# Nanobody replacements against a bacterial heme-binding protein

The target is a bacterial heme-binding protein: MKTKQVITLDDAKRVAAAARAEAAGNHWDVVIAIVDEGGHLKYFEREDAMIGSIEVAIAKAKSALLFRRPSKLWEDKVVAGNSGCLSMPGVLATEGGLPLIIGDDVVGAIGVSGVKSSEDGQVAAAGAKAL

The starting nanobody, numbered sequentially along its chain: QVQLVESGGGLVQTGGSLRLSCAASGRTFRRYAYGWFRQAPGKEREFVSSIDQRFDLTFYANSVKGRFTISRDNAKNTVYLQMNSLKAEDTAVYYCAAADPYNMGFEDPEAMEYWGQGTQVTVSS

All structures and outcomes here come from computation, and none has been measured.

## T58->I/P101->A/M104->S

When T58->I/P101->A/M104->S is modeled, the complex is stabilized, and this mutant becomes the template. In CDR3, M104 lies against target P70 and K72; serine keeps the K72 contact and adds a hydrogen bond to target E95. Binder positions 58 and 101 make no lasting contact before or after, and binder R54 loses its hydrogen bond to the target I101 backbone. The serine is a tempting explanation, but the three replacements cannot be separated.

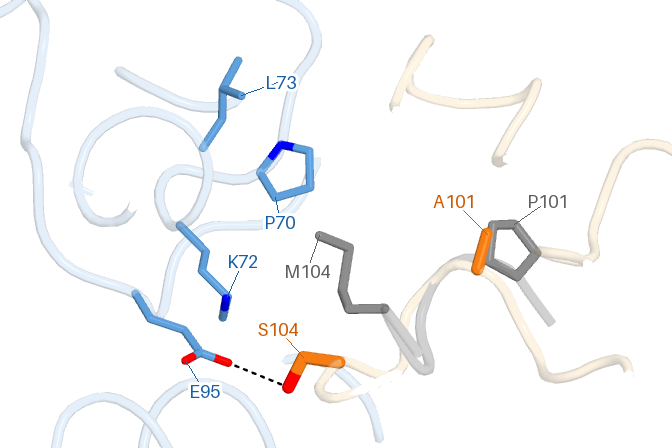
M104->S and P101->A beside target P70, K72 and E95, with old side chains gray, new ones orange and target residues blue. These views use one predicted model apiece and draw its polar contacts as dashes; the discussion ignores those that don't recur across predictions.

## L57->W/Y102->W

With L57->W/Y102->W in place, predicted binding falls sharply. In the template, CDR2's L57 touches target L73, while CDR3's Y102 sits among target L98, P99, A125, A128 and K129 and hydrogen-bonds to the backbone of P99 and I101. The mutant cannot be placed reliably. Either tryptophan may be too bulky, and neither is kept.

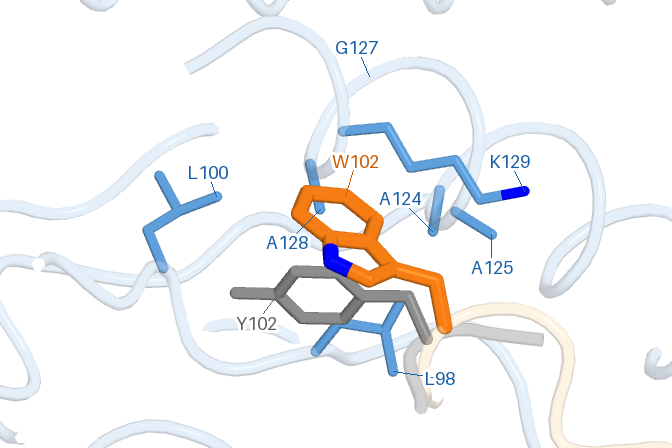
Y102->W laid onto the template's pose, near target L98, A125, A128 and K129.

## S104->K

The S104->K mutant's predicted grip is far looser than the template's, and no dependable pose emerges. Lysine removes the hydroxyl that bonds to target E95 and brings a positive charge toward target K72. Since the long methionine of the starting design fits here, charge is a likelier problem than length alone.

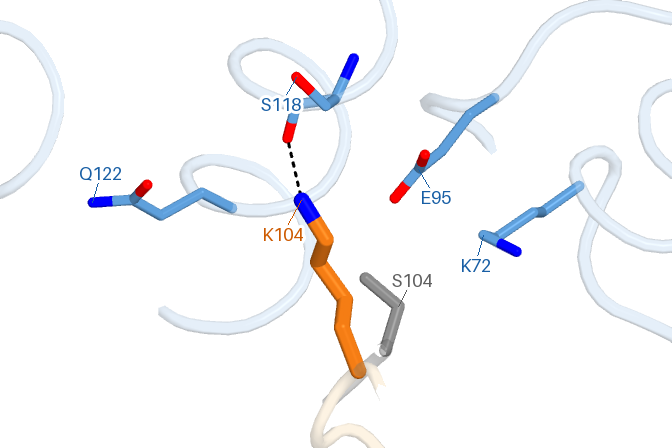
S104->K with target K72, E95, S118 and Q122.

## R54->W

Modeling R54->W strongly destabilizes the complex. The CDR2 arginine rests against target I101, whereas the tryptophan mutant has no convincing placement. A flexible chain may settle along the isoleucine in a way that a broad, rigid ring cannot.

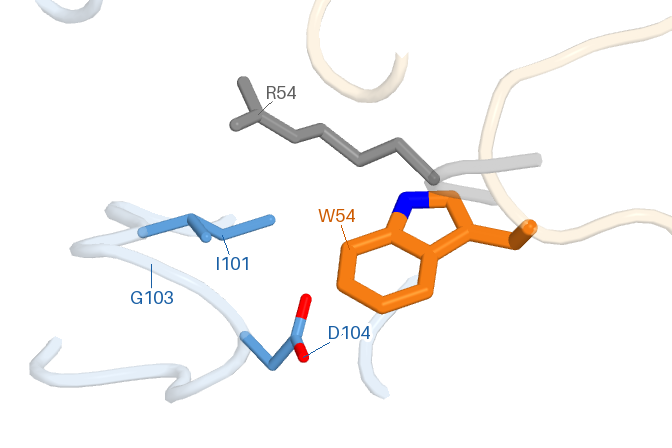
R54->W laid onto the template's pose, beside target I101, G103 and D104.

## F55->L

With F55->L, computed binding drops steeply. F55 in CDR2 covers target P70, P99 and I101, and its backbone hydrogen-bonds to target R69. Leucine is also hydrophobic, yet the pose becomes uncertain, suggesting that this proline-lined patch needs the wide, flat face of a ring.

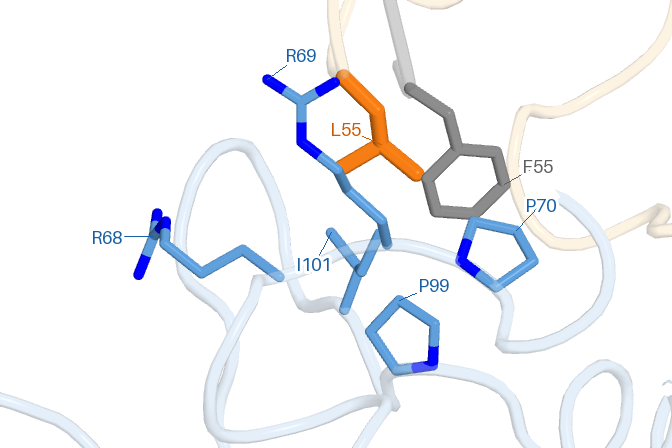
F55->L among target R69, P70, P99 and I101.

## F55->L/D56->A/Y102->D

The F55->L/D56->A/Y102->D mutant is predicted to hold the target far more loosely, with no reliable pose. Binder D56 only grazes target R69, but both rings make extensive contact, and aspartate at 102 would bring charge to a largely nonpolar site. F55->L is already costly alone, so the effect of the other two is unknown.

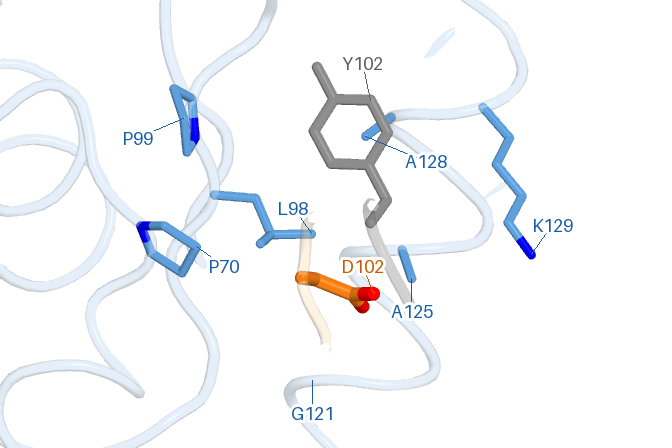
Y102->D with target L98, P99, A125, A128 and K129.

## R54->N/D100->Y/Y102->F

When R54->N/D100->Y/Y102->F is modeled, the complex is greatly destabilized. The replacements shorten the side chain against target I101, put a bulky neutral ring where binder D100 meets target K129, and remove the hydroxyl of binder Y102. Without a trustworthy pose, no one replacement can be blamed, and the template stands.

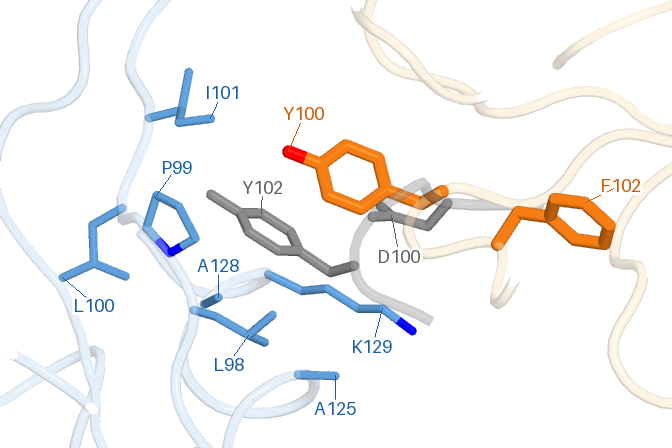
Y102->F and D100->Y laid onto the template's pose, near target P99, I101 and K129.

## R54->M/F59->Y

With R54->M/F59->Y in place, predicted binding rises, and both CDR2 replacements enter the template. Methionine preserves the contact with target I101, offering a flexible, uncharged partner for that nonpolar side chain. Y59 brushes target L73, where F59 had no persistent contact. Binder R31 also comes to lie against target K129 and bonds to its backbone, so some of the gain may be indirect.

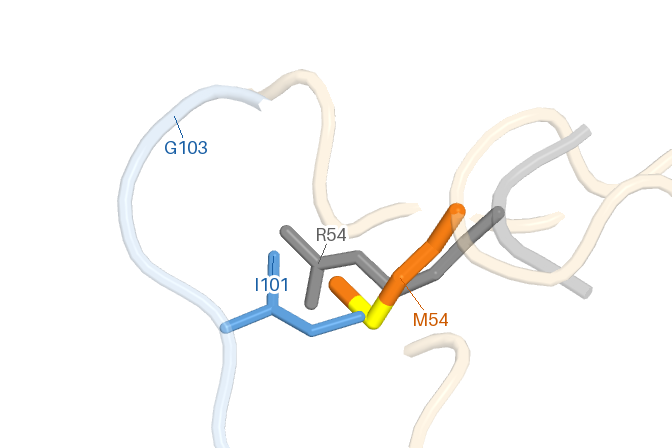
R54->M beside target I101 and G103.

## Y102->S

The Y102->S mutant's computed grip is much looser than before, and its position on the target is unresolved. Serine retains a hydroxyl but cannot span the surface that tyrosine covers on target L98, A125, A128 and K129. This single replacement points to the ring as an anchor.

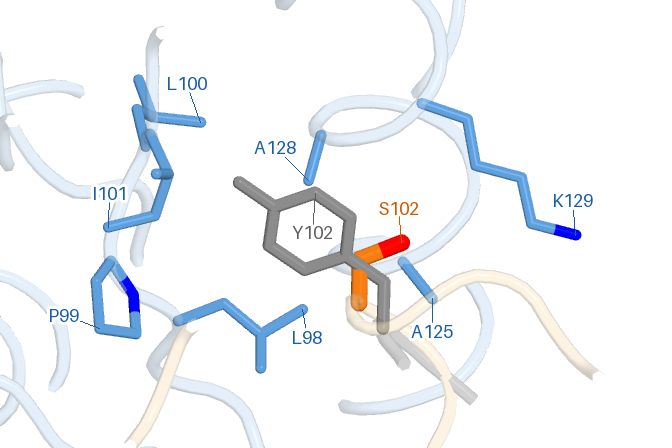
Y102->S among target L98, A125, A128 and K129.

## L57->G/Y102->D

In the model, L57->G/Y102->D severely destabilizes the complex and leaves no credible pose. Binder L57 only skims target R69 in this template, so losing the Y102 ring is the likelier cause, although glycine could also loosen CDR2.

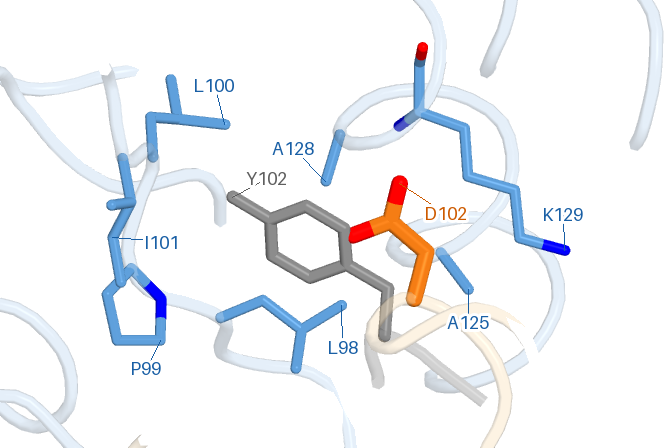
Y102->D laid onto the template's pose, near target L98, A125, A128 and K129.

## R30->Y/D100->E/Y102->G

With R30->Y/D100->E/Y102->G, expected binding falls a long way. The mutant gives up the arginine in CDR1 that forms a salt bridge with target D104, lengthens the acid beside target K129, and removes the side chain at binder position 102. It cannot be positioned with confidence. Loss of the ring could be enough, judging from Y102->S.

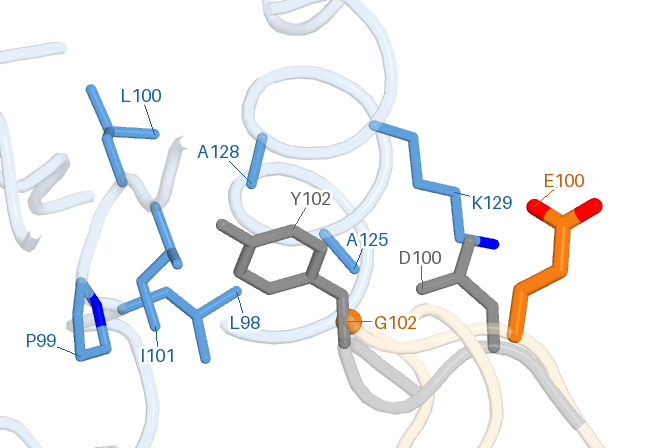
Y102->G and D100->E laid onto the template's pose, near target L98, A128 and K129.

## Y59->I

The Y59->I mutant's predicted grip is about as tight as before. The glancing contact from position 59 to target L73 disappears, while binder L57 settles against that same leucine. One contact may offset the other. The template keeps Y59.

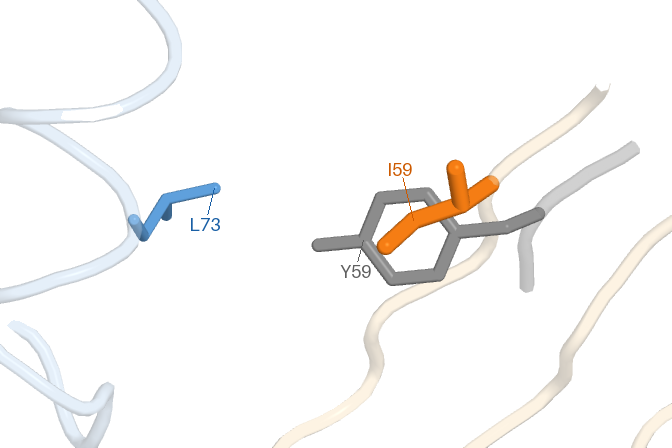
Y59->I beside target L73.

## Q53->V

When Q53->V is modeled, the complex is stabilized, and valine is carried forward. Neither side chain at this CDR2 position touches the target consistently. Elsewhere, binder L57 gains contact with target L73, and binder R31 lets go of target K129. Valine may influence the shape of the loop, but the contacts do not clearly explain the gain.

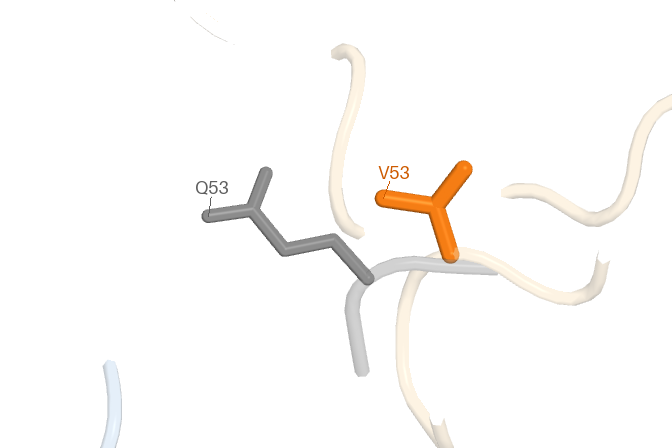
Q53->V, with no target residue close enough to draw.

## Y102->F

With Y102->F in place, predicted binding stays about level, and the template retains tyrosine. Phenylalanine loses the hydrogen bonds to the target P99 and I101 backbone, but still meets L98, A125, A128 and K129. It also picks up contact with target I101, which binder M54 loses. The ring therefore seems to matter more than the hydroxyl, and the earlier drop with R54->N/D100->Y/Y102->F probably involves the other replacements.

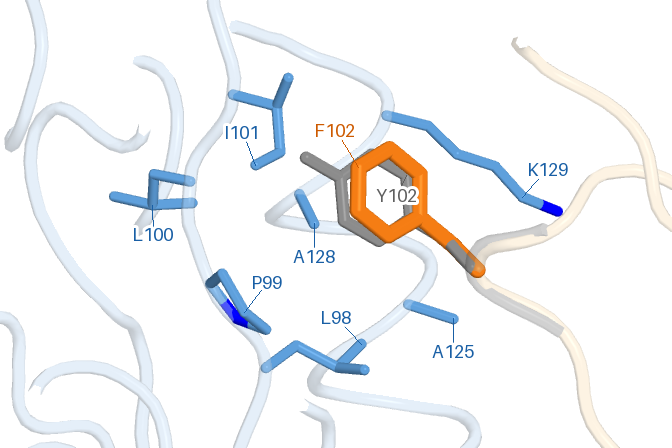
Y102->F among target L98, P99, I101, A125, A128 and K129.

## F55->N/Y102->A

The F55->N/Y102->A mutant has a far weaker modeled hold on the target and no well-defined pose. A small polar amide replaces the ring on target P70, P99 and I101, and a methyl replaces the ring beside target L98 and A128. The result agrees with the single mutants that remove either ring.

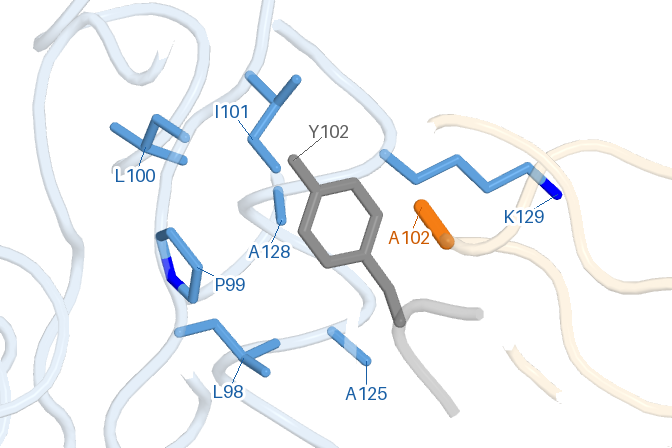
Y102->A with target L98, A125, A128 and K129.

## L57->I

Modeling L57->I gives a more stable complex, and this mutant becomes the template. Both isomers lie against target R69 and L73, so the contacts do not account for the difference. Branching nearer the backbone may improve the fit or steady CDR2.

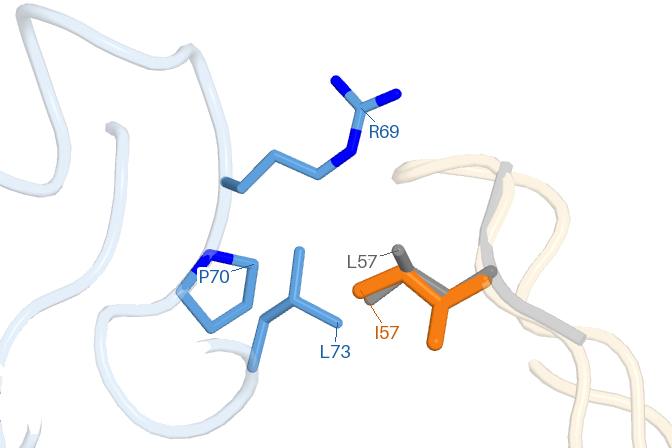
L57->I beside target R69, P70 and L73.

## R30->S/I57->F/S104->M

With R30->S/I57->F/S104->M, computed binding falls heavily. S30 loses the salt bridge to target D104. F57 keeps target L73 but trades R69 for P70, and binder M104 meets target P70 and K72 without serine's hydrogen bond to E95. The lost polar interactions plausibly outweigh the new packing, though no replacement is tested alone.

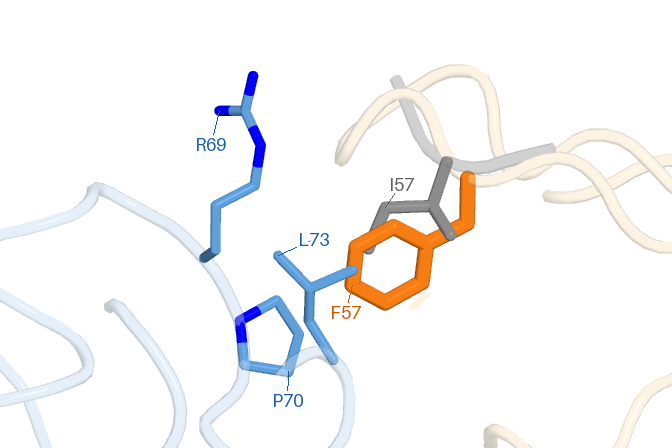
I57->F beside target R69, P70 and L73.

## The design carrying Q53->V/R54->M/L57->I/T58->I/F59->Y/P101->A/M104->S

The best design overall is the template left by L57->I: QVQLVESGGGLVQTGGSLRLSCAASGRTFRRYAYGWFRQAPGKEREFVSSIDVMFDIIYYANSVKGRFTISRDNAKNTVYLQMNSLKAEDTAVYYCAAADAYNSGFEDPEAMEYWGQGTQVTVSS

It is predicted to bind far better than the starting nanobody, and its interface is modeled with confidence. In this complex, binder R31 hydrogen-bonds to the target I101 backbone, and binder Y59 both touches and hydrogen-bonds to target D76.

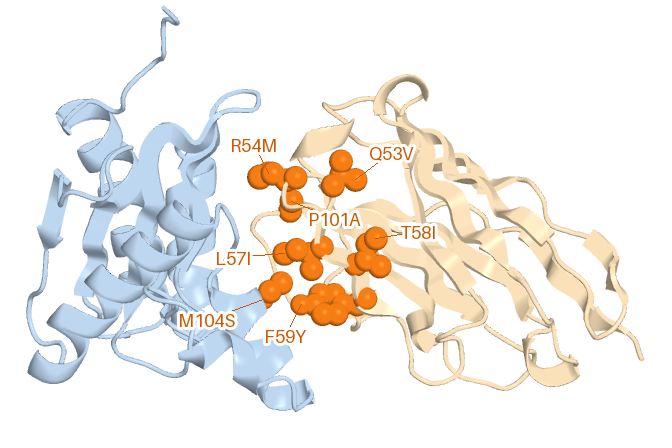
The whole final complex, with the target pale blue, the binder pale orange and side chains that differ from the start as orange spheres.

## What this target wants from a binder

The predictions favor two aromatic anchors: F55 over target P70, P99 and I101, and tyrosine or phenylalanine at 102 between target L98 and the helix bearing A125, A128 and K129. Beside these, they favor a flexible chain such as methionine at 54 against target I101, and isoleucine at 57 against target R69 and L73. Valine at 53 helps without steady contact, while 59 accepts tyrosine or isoleucine.

The favored design also pairs binder R30 with target D104, binder S104 with target E95, and binder D100 and N103 with target K129, although their separate contributions are uncertain. The predictions argue most directly against leucine at 55, serine at 102, tryptophan at 54 and lysine at 104. More broadly, every mutant that gives up either aromatic anchor is predicted to bind far worse.